# Shaping a nanobody interface against a plasmid killer protein

The starting design was a 118-residue nanobody modelled against a bacterial plasmid maintenance system killer protein.

Target sequence: MPLSALIRNNSLILRILQLYVTFVLSKNKCMNVEFEKEYLVELYEKGKTDDKKHRFQPQIINGYLKCVKALLNASRMEDLYQYRALNYEKLKGDKKGISSLRINDQYRLEFREITNAGNQTVVEICSLVDITNHYK

Starting nanobody: ELQLVESGGGLVQAGGSLTVSCAASGFTVRAVEMHWSRQAPGKERELVATINTGGDTYYADTVKGRFTISRDNAKNTLYLQMNSLKPEDTAMYYCARRDFIDPDNYYWGQGTQVTVSG

Residues are numbered sequentially along each chain, without an antibody numbering scheme. The nanobody's first binding loop, CDR1, lay along a target strand and the helix beyond it, with binder Ala31 making a backbone hydrogen bond to target Phe35. CDR2 touched the same strand and a helix bearing target Val21, while CDR3 and the framework met the target's N-terminal region.

All structures and outcomes here were computed by predicting each complex and rating its interface, and none was measured. Each step altered the current lead, meaning the best design up to that point.

## The strand around target Glu34 and its neighbours

In step 1, modelling suggested that changing valine 32 to asparagine greatly hindered recognition of the target. Binder Val32, in CDR1, had rested against target Glu34, whereas the variant could not be placed reliably. A compact nonpolar side chain may suit this spot, and valine was retained.

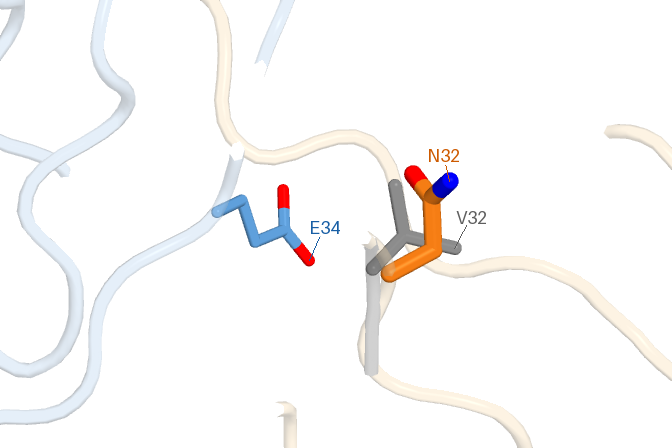
Valine 32 to asparagine, overlaid on the earlier pose, with the old side chain gray, the new one orange and target Glu34 blue. Here and below, any dashes link polar atoms that lie close in one sampled model; the text follows the consensus of the predictions, so the two can differ.

Step 2, a swap of arginine 30 to isoleucine, left a much weaker predicted binder. This CDR1 arginine had formed a salt bridge with Glu45 on a target helix. No dependable pose emerged for the variant, so the loss of a long, positive side chain was only a plausible cause. Arginine stayed.

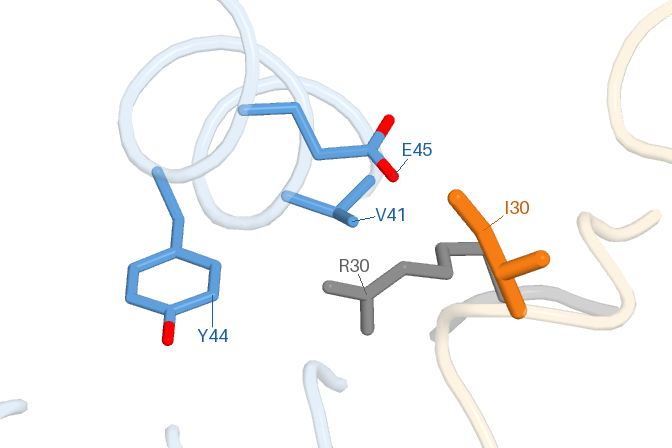
Arginine 30 to isoleucine, overlaid on the earlier pose beside target Val41, Tyr44 and Glu45.

For step 3, phenylalanine 100 to tryptophan, predicted affinity declined from that of the current lead. The phenyl ring, in CDR3, had lain against target Glu36. The larger indole may have been harder to accommodate, although its placement was uncertain. The starting design remained the lead.

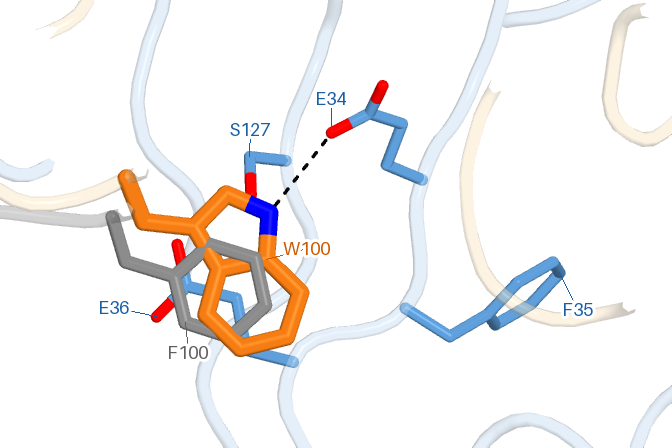
Phenylalanine 100 to tryptophan, with target Glu34, Phe35, Glu36 and Ser127.

The replacement in step 4, glutamate 33 to isoleucine, was predicted to be highly favorable for binding. The CDR1 glutamate had held its negative charge close to target Glu34. Isoleucine kept the backbone hydrogen bond to that residue and nestled among target Leu25, Asn32, Glu34 and Ile125. The pose shifted, bringing the framework against target Ile16 and Val24 and binder Arg30 against target Tyr44, while a hydrogen bond to target Ser4 was lost.

Relief of charge repulsion and added hydrophobic packing probably both helped. This variant became the current lead.

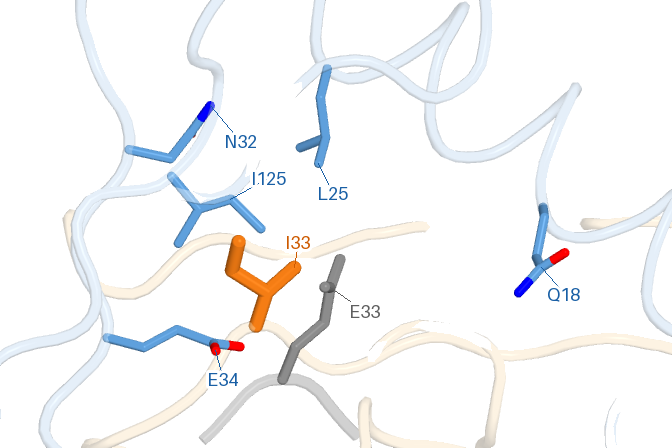
Glutamate 33 to isoleucine, with target Gln18, Leu25, Asn32, Glu34 and Ile125.

## The N-terminal loop and the acidic face

Step 5, tyrosine 107 to tryptophan, was probably indistinguishable from the current lead in modelled binding. The CDR3 tyrosine had touched target Leu6, and tryptophan reached target Ala5 as well. Covering more of this loop apparently added little, and the replacement was not kept.

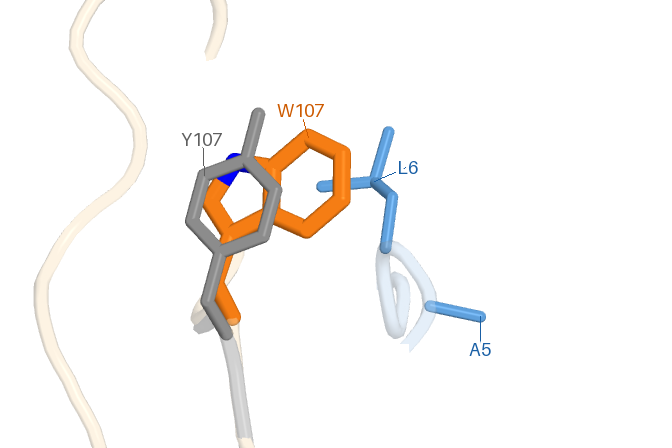
Tyrosine 107 to tryptophan, beside target Ala5 and Leu6.

Step 6 combined arginine 30 to glutamate with aspartate 99 to proline, and the pair sharply lowered predicted affinity. Binder Arg30 had leaned on target Tyr44 and Glu45, while Asp99 in CDR3 had no consistent partner. The variant had no trustworthy pose. Repulsion from target Glu45 would agree with step 2, but proline could also have distorted CDR3. Both were discarded.

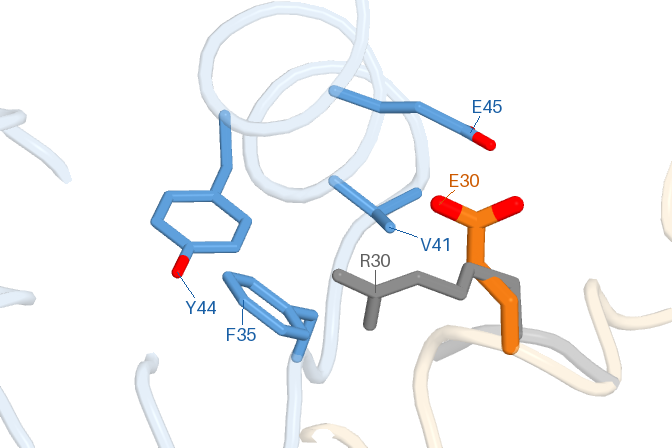
Arginine 30 to glutamate, overlaid on the earlier pose near target Phe35, Val41, Tyr44 and Glu45.

In step 7, the model suggested that threonine 28 to tyrosine scarcely affected recognition. The CDR1 threonine had hydrogen-bonded to target Glu38. Tyrosine spread over target Glu38, Val41 and Glu42, bonding to the last, but binder Arg30 left target Tyr44 and approached the like charge of target Lys46. Gains and losses may have cancelled, and threonine stayed.

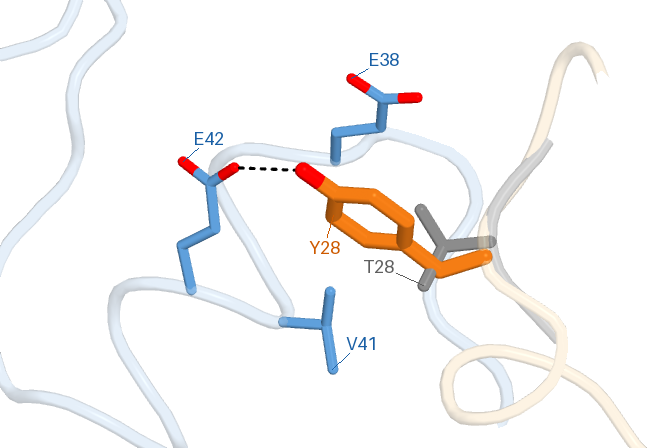
Threonine 28 to tyrosine, with target Glu38, Val41 and Glu42.

Swapping valine 32 to arginine in step 8 gave a far weaker predicted binder. Arginine turned the packing against target Glu34 into a salt bridge, but binder Phe100 lost contact with that glutamate, binder Asn52 lost its hydrogen bond to target Asn32, and binder Arg30 left target Tyr44. Together with step 1, this suggested that a compact nonpolar fit mattered more here than charge pairing. Valine was kept.

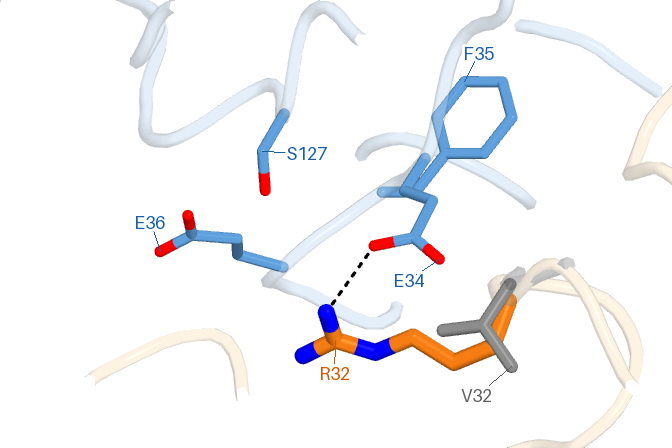
Valine 32 to arginine, with target Glu34, Phe35, Glu36 and Ser127.

For step 9, asparagine 105 to tyrosine, computed affinity showed no real departure from the current lead. The CDR3 asparagine had only grazed target Arg8 and Asn9. Tyrosine lay against both and hydrogen-bonded to the backbone of the former, while a framework contact with target Ile16 disappeared. Closer contact with this loop again brought no net benefit, and the lead stood.

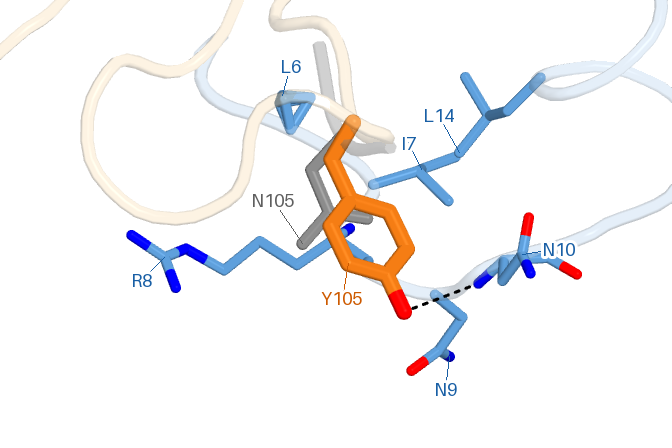
Asparagine 105 to tyrosine, beside target Leu6 through Asn10 and Leu14.

Step 10, threonine 28 to phenylalanine, was predicted to be neutral for binding. The ring traded the hydrogen bond to target Glu38 for packing against target Glu38 and Val41, and binder Arg30 rearranged much as in step 7. The position seemed to accept either aromatic residue without profiting, so threonine remained.

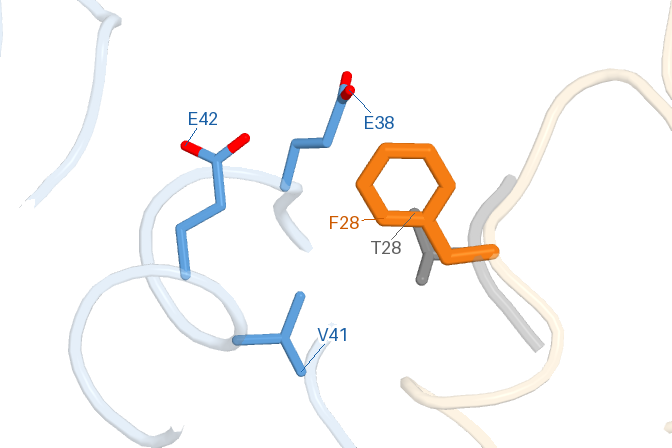
Threonine 28 to phenylalanine, with target Glu38, Val41 and Glu42.

## The central strand and the adjoining hydrophobic patch

Step 11, phenylalanine 100 to tyrosine, was predicted to bind much more loosely than the current lead. Phenylalanine had contacted target Glu34 and Glu36. Tyrosine hydrogen-bonded to the backbone of target Phe35 but no longer touched target Glu34, and contacts with target Tyr44 and Ile16 lapsed elsewhere. As with tryptophan, even a related ring seemed to disturb a close fit. Phenylalanine stayed.

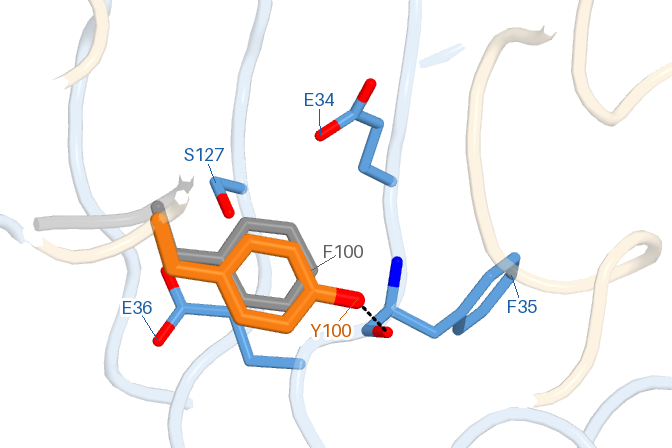
Phenylalanine 100 to tyrosine, with target Glu34, Phe35, Glu36 and Ser127.

The effect of step 12, isoleucine 33 to threonine, was a steep fall in predicted affinity. Threonine made hydrogen bonds to target Asn32 and Glu34 but gave up the packing against target Leu25 and Ile125. The pose shifted and the framework contacts gained in step 4 vanished. Because threonine is uncharged, this implied that isoleucine supplied more than relief from repulsion, and isoleucine was retained.

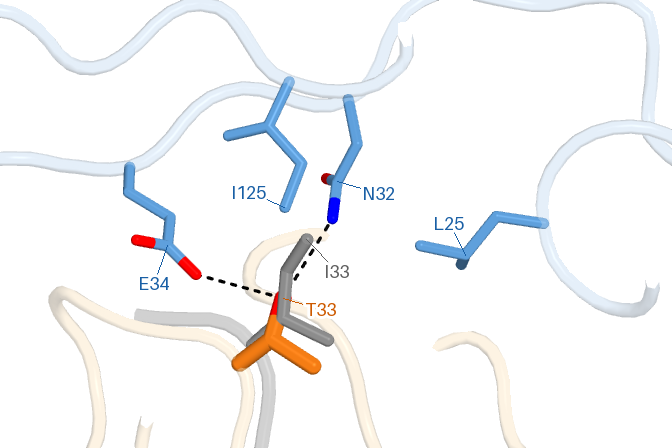
Isoleucine 33 to threonine, with target Leu25, Asn32, Glu34 and Ile125.

Step 13 paired isoleucine 33 to lysine with asparagine 105 to tyrosine, and modelling suggested that recognition was severely hindered. The variant could not be positioned with confidence. Since the tyrosine alone had been neutral beside target Arg8 and Asn9, lysine was the likelier cause, perhaps because it put a charge where isoleucine had met target Leu25 and Ile125. Neither was carried forward.

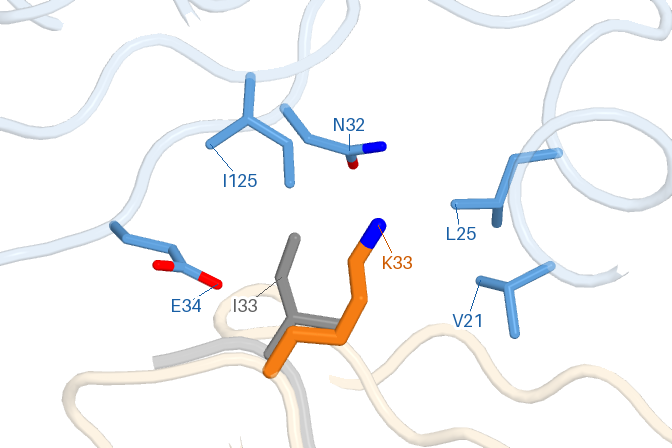
Isoleucine 33 to lysine, with target Val21, Leu25, Asn32, Glu34 and Ile125.

## The surfaces facing CDR2 and CDR3

Swapping threonine 53 to tryptophan and tyrosine 58 to isoleucine in step 14 left a much weaker predicted binder. In CDR2, tryptophan reached target Phe35, Tyr44 and Leu72 but lacked threonine's hydrogen bond to the backbone of target Val33. Isoleucine touched target Val24 and Leu25 but lacked tyrosine's bond to target Asn28. Either loss might have outweighed the new packing, and both replacements were dropped.

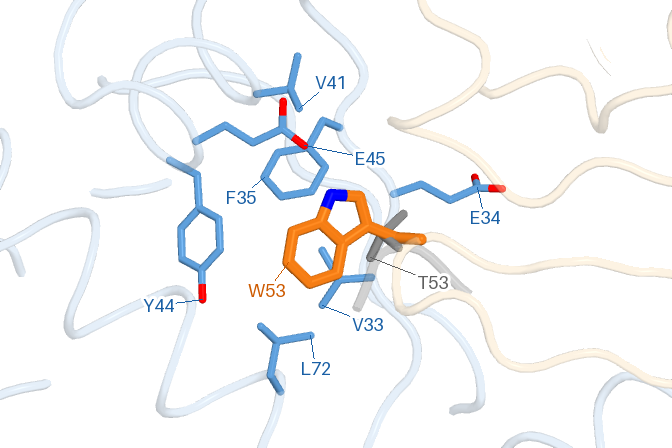
Threonine 53 to tryptophan, with target residues including Val33, Phe35, Tyr44 and Leu72.

For step 15, phenylalanine 100 to aspartate with asparagine 105 to threonine, expected affinity fell far below that of the current lead. Binder Phe100 had rested on target Glu34 and Glu36, whereas binder Asn105 had merely brushed the N-terminal loop. Aspartate could have been repelled by those glutamates, but the pose was unresolved and the two effects could not be separated. The lead was unchanged.

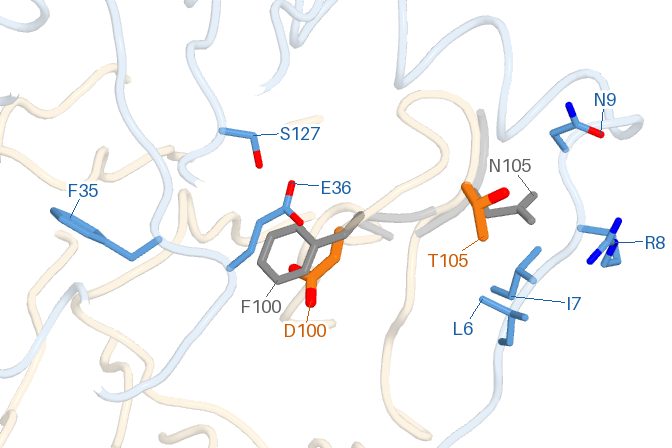
Phenylalanine 100 to aspartate and asparagine 105 to threonine, overlaid on the earlier pose with target Leu6 through Asn9, Phe35, Glu36 and Ser127.

Step 16, glycine 54 to glutamine with aspartate 99 to serine, was predicted to be favorable for binding. The CDR2 glycine had made no lasting contact, whereas glutamine hydrogen-bonded to target Tyr44 and touched target Leu72. Binder Arg30 lost its own contact with that tyrosine.

Neither residue at binder position 99 engaged the target consistently, although removing a negative charge might have helped against a site rich in glutamates. The gain could be assigned only to the pair, and both entered the current lead.

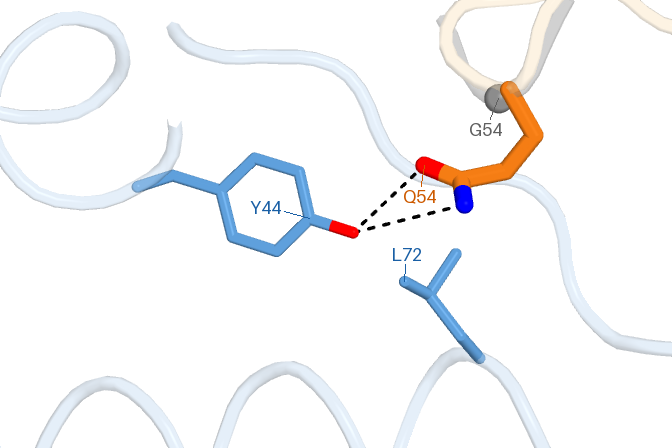
Glycine 54 to glutamine, with target Tyr44 and Leu72.

## Around target Leu6 and Phe35

Step 17, tyrosine 107 to valine, gave predicted binding that was probably no different from the current lead's. Tyrosine had lain against target Leu6 and Ile7, while valine found no regular partner. Elsewhere, binder Thr28 gained a backbone hydrogen bond to target Glu38. As in step 5, position 107 appeared tolerant, and tyrosine stayed.

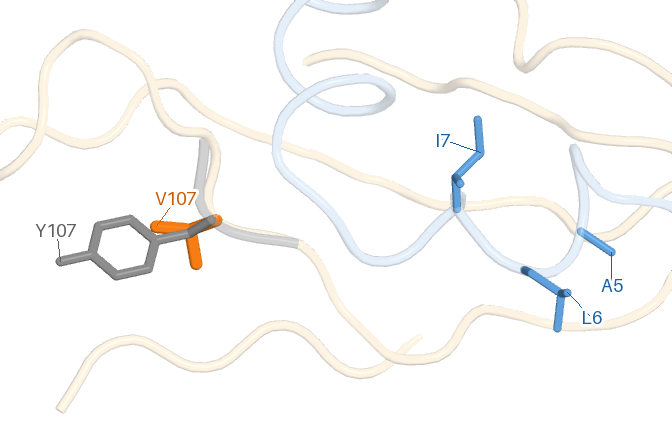
Tyrosine 107 to valine, beside target Ala5, Leu6 and Ile7.

Step 18, alanine 31 to arginine, kept predicted affinity essentially unchanged. Arginine preserved alanine's backbone pairing with target Phe35 and its packing against target Phe35 and Val41, adding hydrogen bonds to the target backbone and a salt bridge to target Glu38. However, the pose shifted, binder Arg30 moved from target Glu45 to Glu38, and binder Asp104 lost its bond to target Gln18. These changes may have offset one another, and alanine was retained.

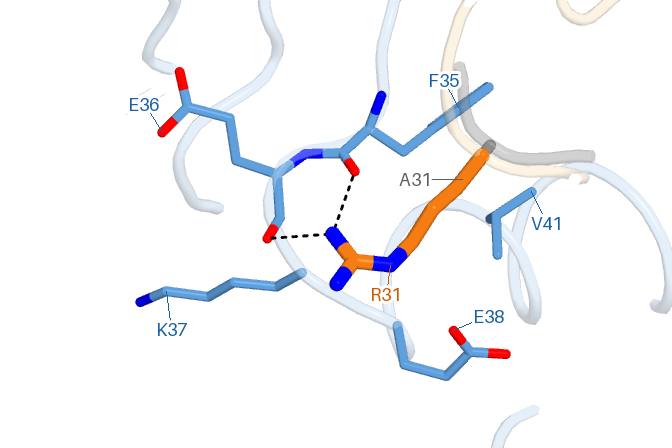
Alanine 31 to arginine, with target Phe35, Glu36, Lys37, Glu38 and Val41.

## The interface as a whole

The best design came from step 16 and ranked far above the start in predicted binding. It carried glutamate 33 to isoleucine, glycine 54 to glutamine and aspartate 99 to serine.

Final nanobody: ELQLVESGGGLVQAGGSLTVSCAASGFTVRAVIMHWSRQAPGKERELVATINTQGDTYYADTVKGRFTISRDNAKNTLYLQMNSLKPEDTAMYYCARRSFIDPDNYYWGQGTQVTVSG

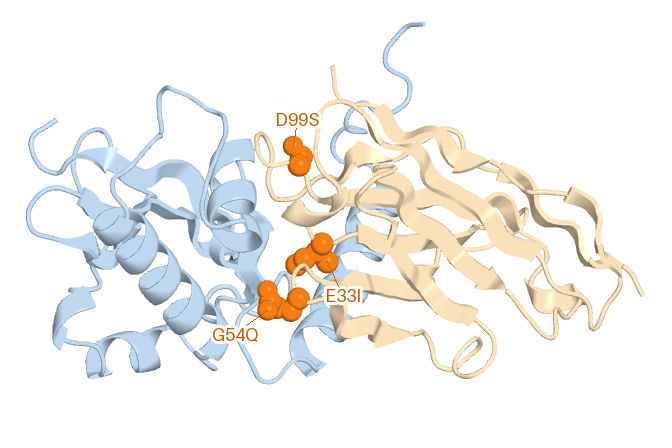
The final complex, with the target pale blue, the binder pale orange and side chains differing from the start as orange spheres.

The predictions favored a binder anchored on the strand around target Glu34. Although acidic, this region was best served by nonpolar side chains at binder positions 32, 33 and 100: a compact valine, an isoleucine reaching target Leu25 and Ile125, and an unsubstituted phenyl ring, respectively. Positive charge suited binder position 30, opposite target Glu45. In CDR2, the predictions favored keeping the hydrogen-bonding pair Thr53 and Tyr58, and adding Gln54 together with Ser99 in CDR3.

Binder positions 28, 31, 105 and 107 tolerated the single replacements tried without rewarding them. The predictions argued against charged or polar side chains at 32 and 33, larger or more polar ones at 100, and removal of the arginine at 30. At the centre of this interface, they favored preserving close nonpolar packing over trading it for a new hydrogen bond or salt bridge.